Designing a nanobody against an ABM domain

The target is an ABM domain-containing protein from Alphaproteobacteria, possibly just one domain of the full protein. The binding site spans a helix, the neighboring strands and a loop, with both hydrophobic and charged side chains on offer.

Target sequence: MAIMMISDVAGQSVEGYERVLETVQPHYADAQGFLMHSAHATEGGWRIVEVWESREDAGRFFAQHVAPNLPKGIQPKARFESLHTLVRR

Starting nanobody: QVQLQESGGGLVQSGGSLRLSCAASRNISSIDEMGWYRQAPGNQRELVASIIIRFLIDYVDSVKGRFTISRDIAENTVYLQMNSLNPEDTAVYYCKGTNFIGRGSLNYWGKGTQVTVSS

The two are predicted to dock like this:
Amino acid sequence: MAIMMISDVAGQSVEGYERVLETVQPHYADAQGFLMHSAHATEGGWRIVEVWESREDAGRFFAQHVAPNLPKGIQPKARFESLHTLVRR
Amino acid sequence: QVQLQESGGGLVQSGGSLRLSCAASRNISSIDEMGWYRQAPGNQRELVASIIIRFLIDYVDSVKGRFTISRDIAENTVYLQMNSLNPEDTAVYYCKGTNFIGRGSLNYWGKGTQVTVSS
């Protein structure tokens, strides 16, 4: 069952998000289980919503590619939700 | 290879607190994900809390606000602080470690520690 990962990144800016994305984005093409990445600004920072085939796949990508490239002082807080339905183009 | 050993389980009254410890045989800063799982009789083993590296912390909804996962690098130990316990928290609690290797993973499990919450 696909899962949604919702990450709230307090204090992150658009420039900070874009710098991380620039480094991480090339790795999505080969990422096992990757389905979708989206992000938007919030009052307190940035929110990232991703869909993965499994929690393990999301965790692997985070550990291998995202965590090493986060700015100092930036700590995501995430939760995982099982998806009942996923419809894609 | 990583060996994990849980401690801190036991019998506690409803509303009480326990702190579980998971000692690792290797530096936990080298383990990509550490987590706690639990299994009550007749149920599947379920995730309770996990921490990936030092950043990504996840909890199952039923324990949010009551349980806290943390790491102590110097003691090479992962903790689960459990507050406001209720009988539904009764289960065997397992420590798990994961290293991601390429597209796969290596999983390490402890032997488990019993937590019993009486009413």

Residues are numbered sequentially along each chain, not by an antibody scheme. All structures and binding changes here are computational predictions rather than measurements. Every mutation is in the nanobody, and each variant is compared with its parent, the best design so far.

1. Problem: What does I52M/I101G/R103P do? In CDR2, I52 rests on target G59, F62 and A63. In CDR3, I101 grazes target Q64, while R103 hydrogen-bonds with target D30 and R60. Solution: Predicted binding is weaker, and the parent stays. No reliable pose emerges. Glycine and proline may disturb CDR3's shape, but no single mutation can be blamed.

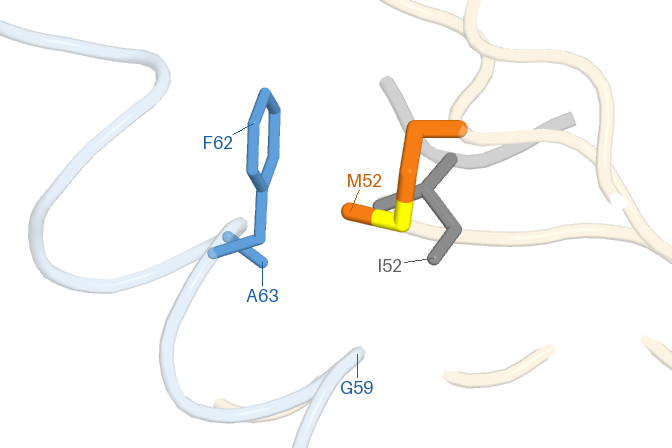
I52M beside target G59, F62 and A63, with the old side chain gray, the new one orange and the target blue. Throughout, dashed lines are the polar contacts of just the one model drawn; the discussion ignores those that don't recur across predictions.

2. Problem: CDR2's L56 lies against target F62 and A78. How does L56F fare? Solution: The score is essentially unchanged, so leucine remains. The ring also reaches target M5 and F80, and framework D61 is no longer near the like-charged target E81. Neither apparent advantage pays off.

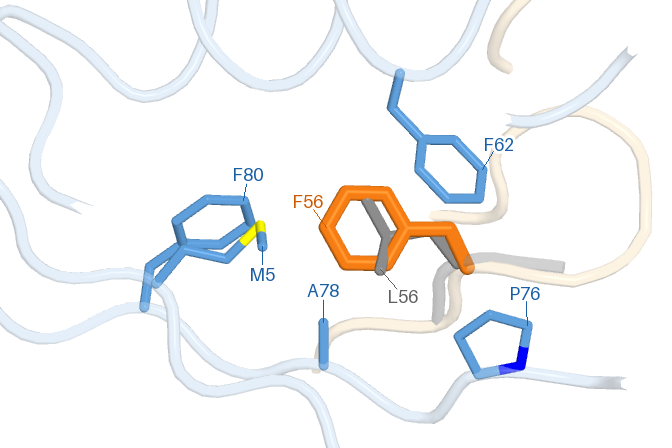
L56F with target M5, F62, A78 and F80.

3. Problem: What about F55Y, where the CDR2 ring nestles among target F62, A67, L70, Q75 and P76? Solution: The predicted effect is neutral, and the parent stays. Tyrosine keeps those partners, although I52 loses some packing and the nanobody's R54 loses its backbone hydrogen bond to target Q75.

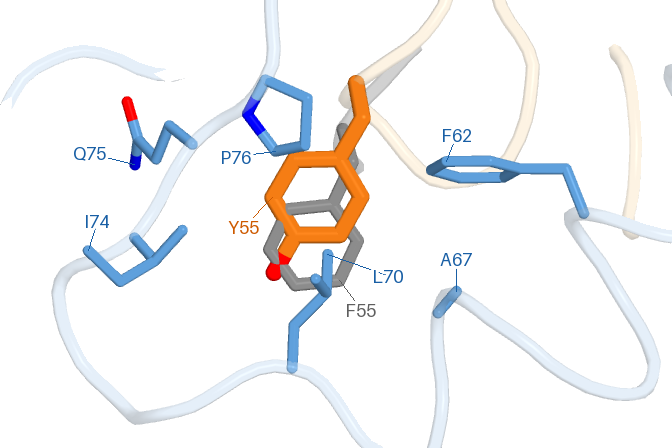
F55Y among target F62, A67, L70, Q75 and P76.

4. Problem: R103 hydrogen-bonds to target D30's backbone and forms a backbone hydrogen bond with target R60. What follows from R103K? Solution: Predicted binding holds steady, and arginine is retained. Lysine keeps only the R60 bond, suggesting that the D30 bond contributes little.

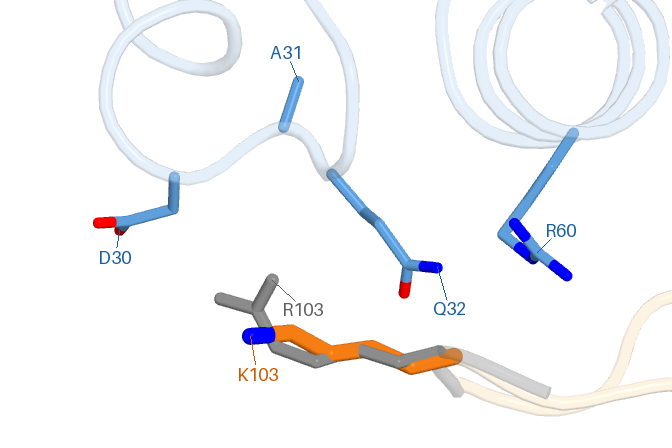
R103K near target D30, Q32 and R60.

5. Problem: How does F55H/R103K/G104I compare? It replaces the ring beside target F62 and L70, the arginine reaching target D30, and a CDR3 glycine whose backbone bonds to target R60. Solution: It scores about level with the parent, which stays. Histidine packs against target F62, A67 and L70 and hydrogen-bonds to target I74's backbone. K103 and I104 merely brush the target, but the nanobody's S105 gains a hydrogen bond to target R60. Gains and losses may cancel.

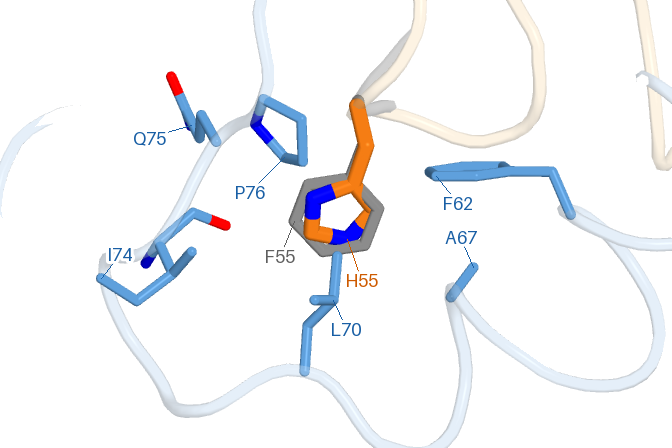
F55H with target F62, A67, L70 and I74.

6. Problem: F55 and L56 both cover target F62, and G104 bonds to target R60. What comes of F55P/L56V/G104E? Solution: The variant is inferior by the score and is dropped. Its pose is too uncertain to interpret. Shrinking two hydrophobic side chains plausibly costs packing, though the glutamate could also contribute.

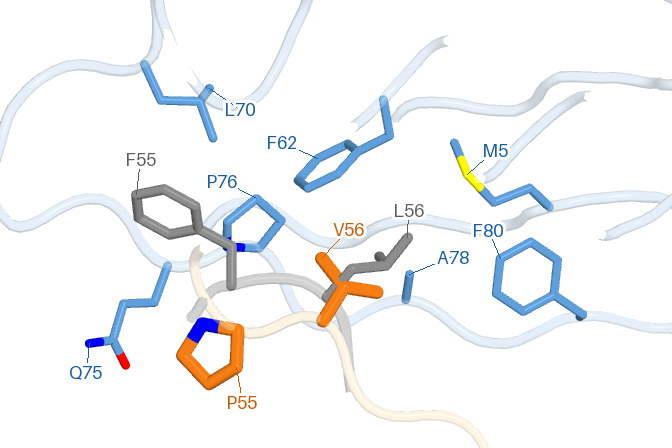
F55P and L56V near target F62, L70, P76 and A78.

7. Problem: What does L56I do to the leucine's contact with target F62 and A78? Solution: Predicted binding is stronger, and this becomes the parent. Isoleucine adds target M5 and F80, I52 also reaches F80, and the backbones of F55 and I57 hydrogen-bond to target A78's backbone. A few contacts are lost, including I52's with target A63. Phenylalanine reached the same residues without benefit, so the backbone pairing is the likelier explanation: isoleucine branches close to the main chain and favors a strand shape.

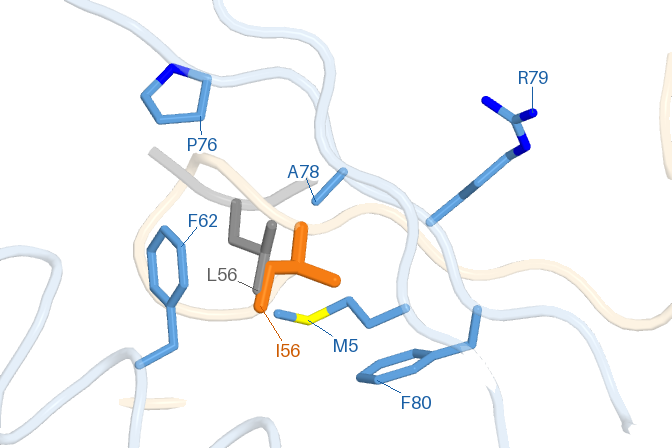
L56I against target M5, F62, A78 and F80.

8. Problem: G104 now only skims target R60. What is the effect of G104Q? Solution: There is no appreciable predicted change, so glycine stays. Glutamine hardly meets R60 either, suggesting a peripheral position.

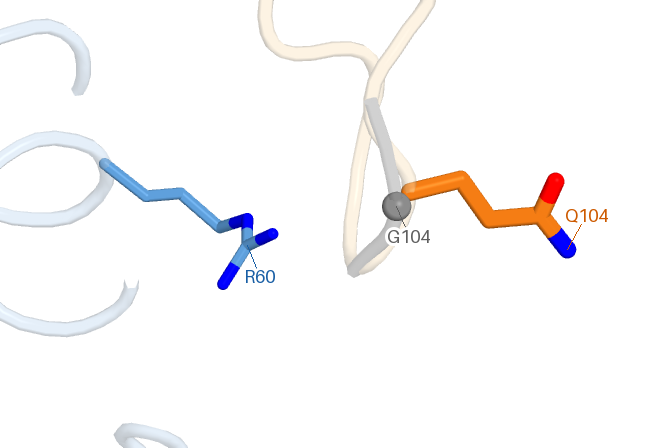
G104Q beside target R60.

9. Problem: CDR3's F100 lies across target G59, R60 and A63. How does F100Q perform? Solution: The predicted effect is strongly negative, and the variant is discarded. The model finds no dependable pose. Glycine and alanine leave a flat patch on the target helix, which a broad ring probably covers far better than a flexible polar chain.

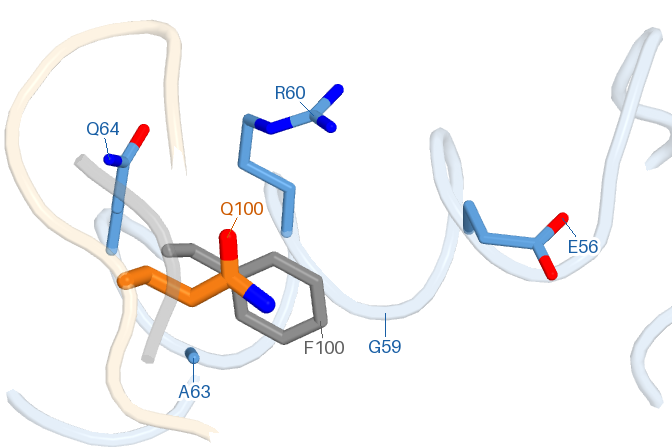
F100Q with target G59, R60 and A63.

10. Problem: What happens with I52F, given that isoleucine sits against target G59 and F80? Solution: Predicted binding weakens, so the parent stands. The ring keeps only G59. F55 loses target L70 and its backbone bond to target A78, while I56 loses target M5. The added bulk seems to push CDR2 out of position.

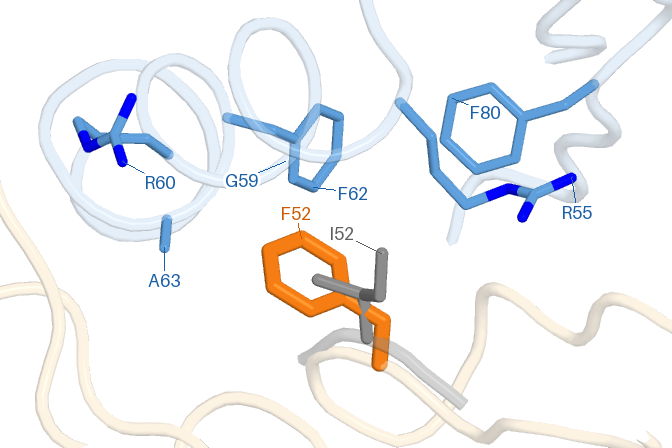
I52F near target G59, F62, A63 and F80.

11. Problem: In CDR1, D32 makes only glancing contact with target A63. What does D32G bring? Solution: It is inferior by the score, and aspartate is kept. Glycine makes no steady contact, although F55 regains target A67. The contacts hardly explain the result; a looser CDR1 is one possibility.

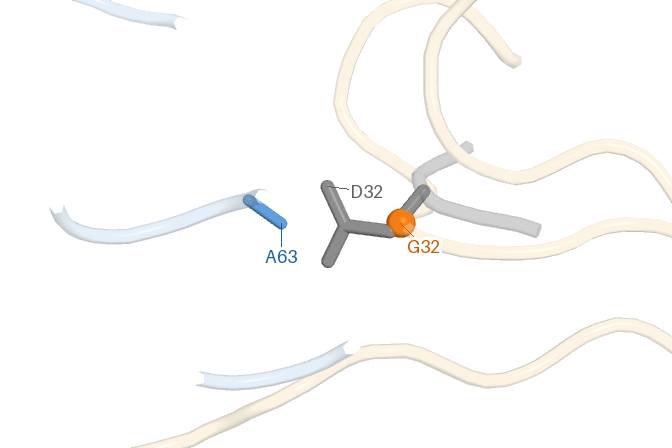
D32G beside target A63.

12. Problem: How does I52V/F55Y/I57T fare in CDR2? I52 touches target G59 and F80, F55 packs around target F62 and L70, and both F55 and I57 pair with target A78's backbone. Solution: The predicted effect is positive, and all three mutations carry forward. Valine only brushes target G59 and A63, tyrosine adds target A67, and both backbone bonds survive. The nanobody's R54 gains a hydrogen bond to target Q75, and its D58 packs against target R55. CDR2 may settle more comfortably, but this variant cannot apportion the credit.

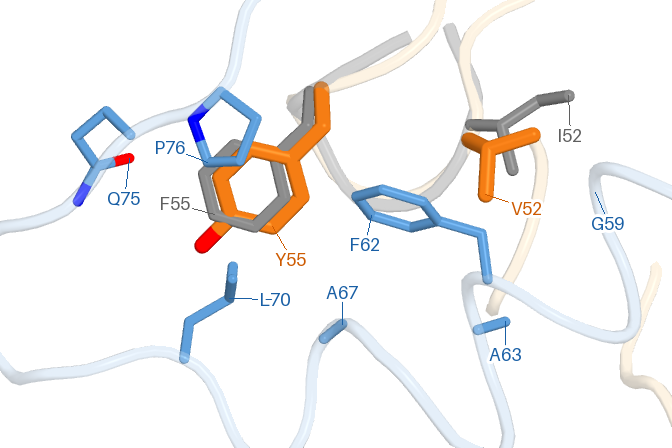
F55Y and I52V with target G59, F62, A63, A67 and L70.

13. Problem: I101 just reaches target Q64. What about I101V? Solution: The score barely moves, and the parent stays. Valine makes the same marginal contact, so the missing methyl group probably matters little.

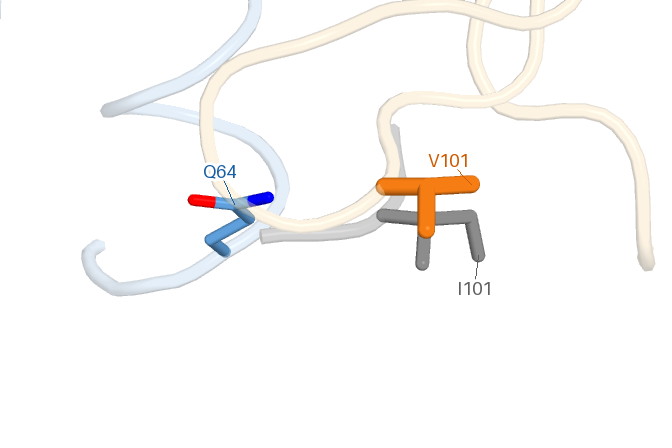
I101V beside target Q64.

14. Problem: CDR2's I53 leans on target A63. What results from I53L? Solution: The variant is superior by the score and becomes the parent. Leucine touches the same alanine, so the contacts do not explain the gain. Its different branching may fit the helix surface better.

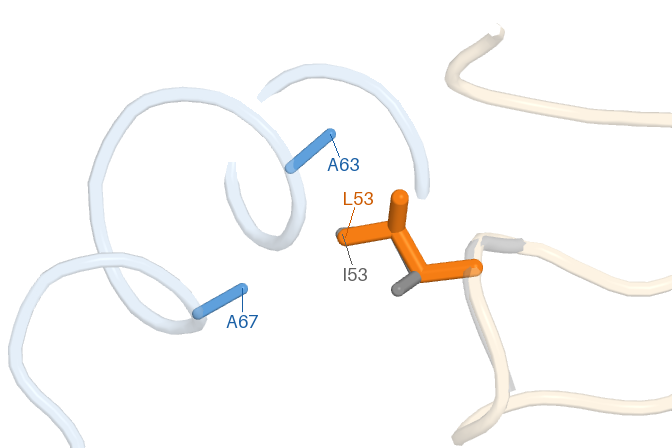
I53L near target A63 and A67.

15. Problem: CDR2's D58 forms a salt bridge with target R55 and rests on target F80. How does D58E compare? Solution: Predicted binding is much weaker, so aspartate remains. Glutamate keeps both interactions, leaving no lost contact to blame. Its extra carbon may strain a tight fit.

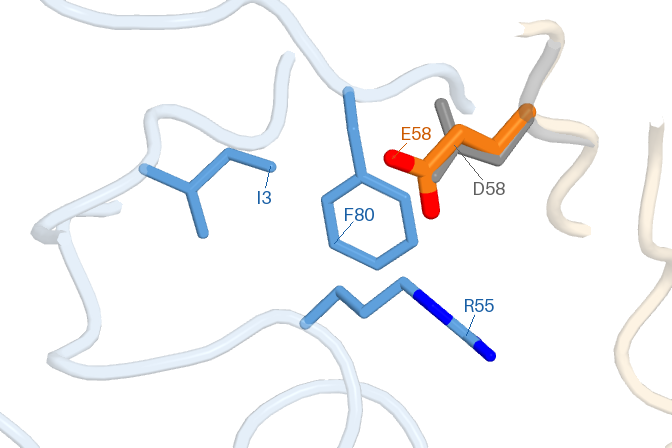
D58E with target R55 and F80.

16. Problem: Y55 packs among target F62, A67, L70, Q75 and P76 and pairs with target A78's backbone. What does the reversal Y55F do? Solution: The predicted effect is negative, and tyrosine stays. Phenylalanine preserves all these contacts, so the hydroxyl's role is unclear. Because F55Y was neutral in the starting design, its value apparently depends on the mutations made since.

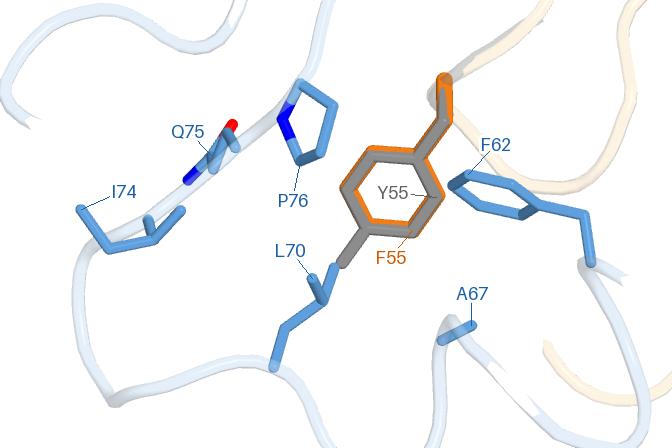
Y55F among target F62, A67, L70, Q75 and P76.

The best design is variant 14, carrying I52V/I53L/F55Y/L56I/I57T, all in CDR2. It is far superior to the start by the score, and its interface is predicted with confidence.

Final nanobody: QVQLQESGGGLVQSGGSLRLSCAASRNISSIDEMGWYRQAPGNQRELVASIVLRYITDYVDSVKGRFTISRDIAENTVYLQMNSLNPEDTAVYYCKGTNFIGRGSLNYWGKGTQVTVSS

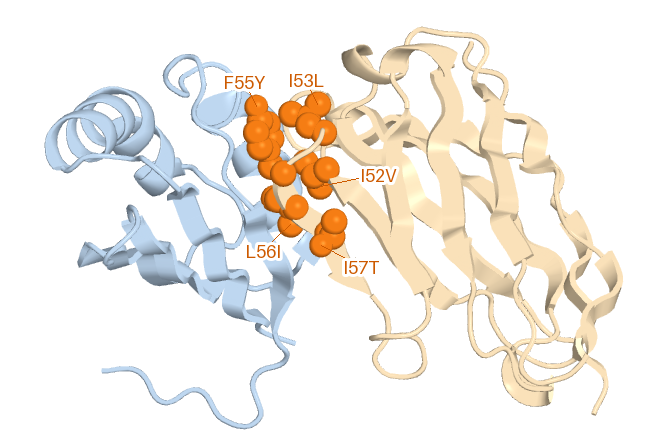
The final complex, with the target pale blue, the nanobody pale orange and the changed side chains as orange spheres.

For this target, the predictions favor a CDR2 that pairs its backbone with target A78 and packs closely around it. That means isoleucine at nanobody position 56, against target M5, F62 and F80, and tyrosine at 55, among target F62, L70 and P76. Leucine at 53 suits target A63, and the short aspartate at 58 suits target R55. CDR3 does best with its phenylalanine at 100 covering the target helix.

Nanobody positions 101, 103 and 104 tolerate some substitutions without predicted gain. The predictions argue against a bulky ring at 52, glycine at 32, a longer acid at 58 and a polar replacement such as glutamine at 100.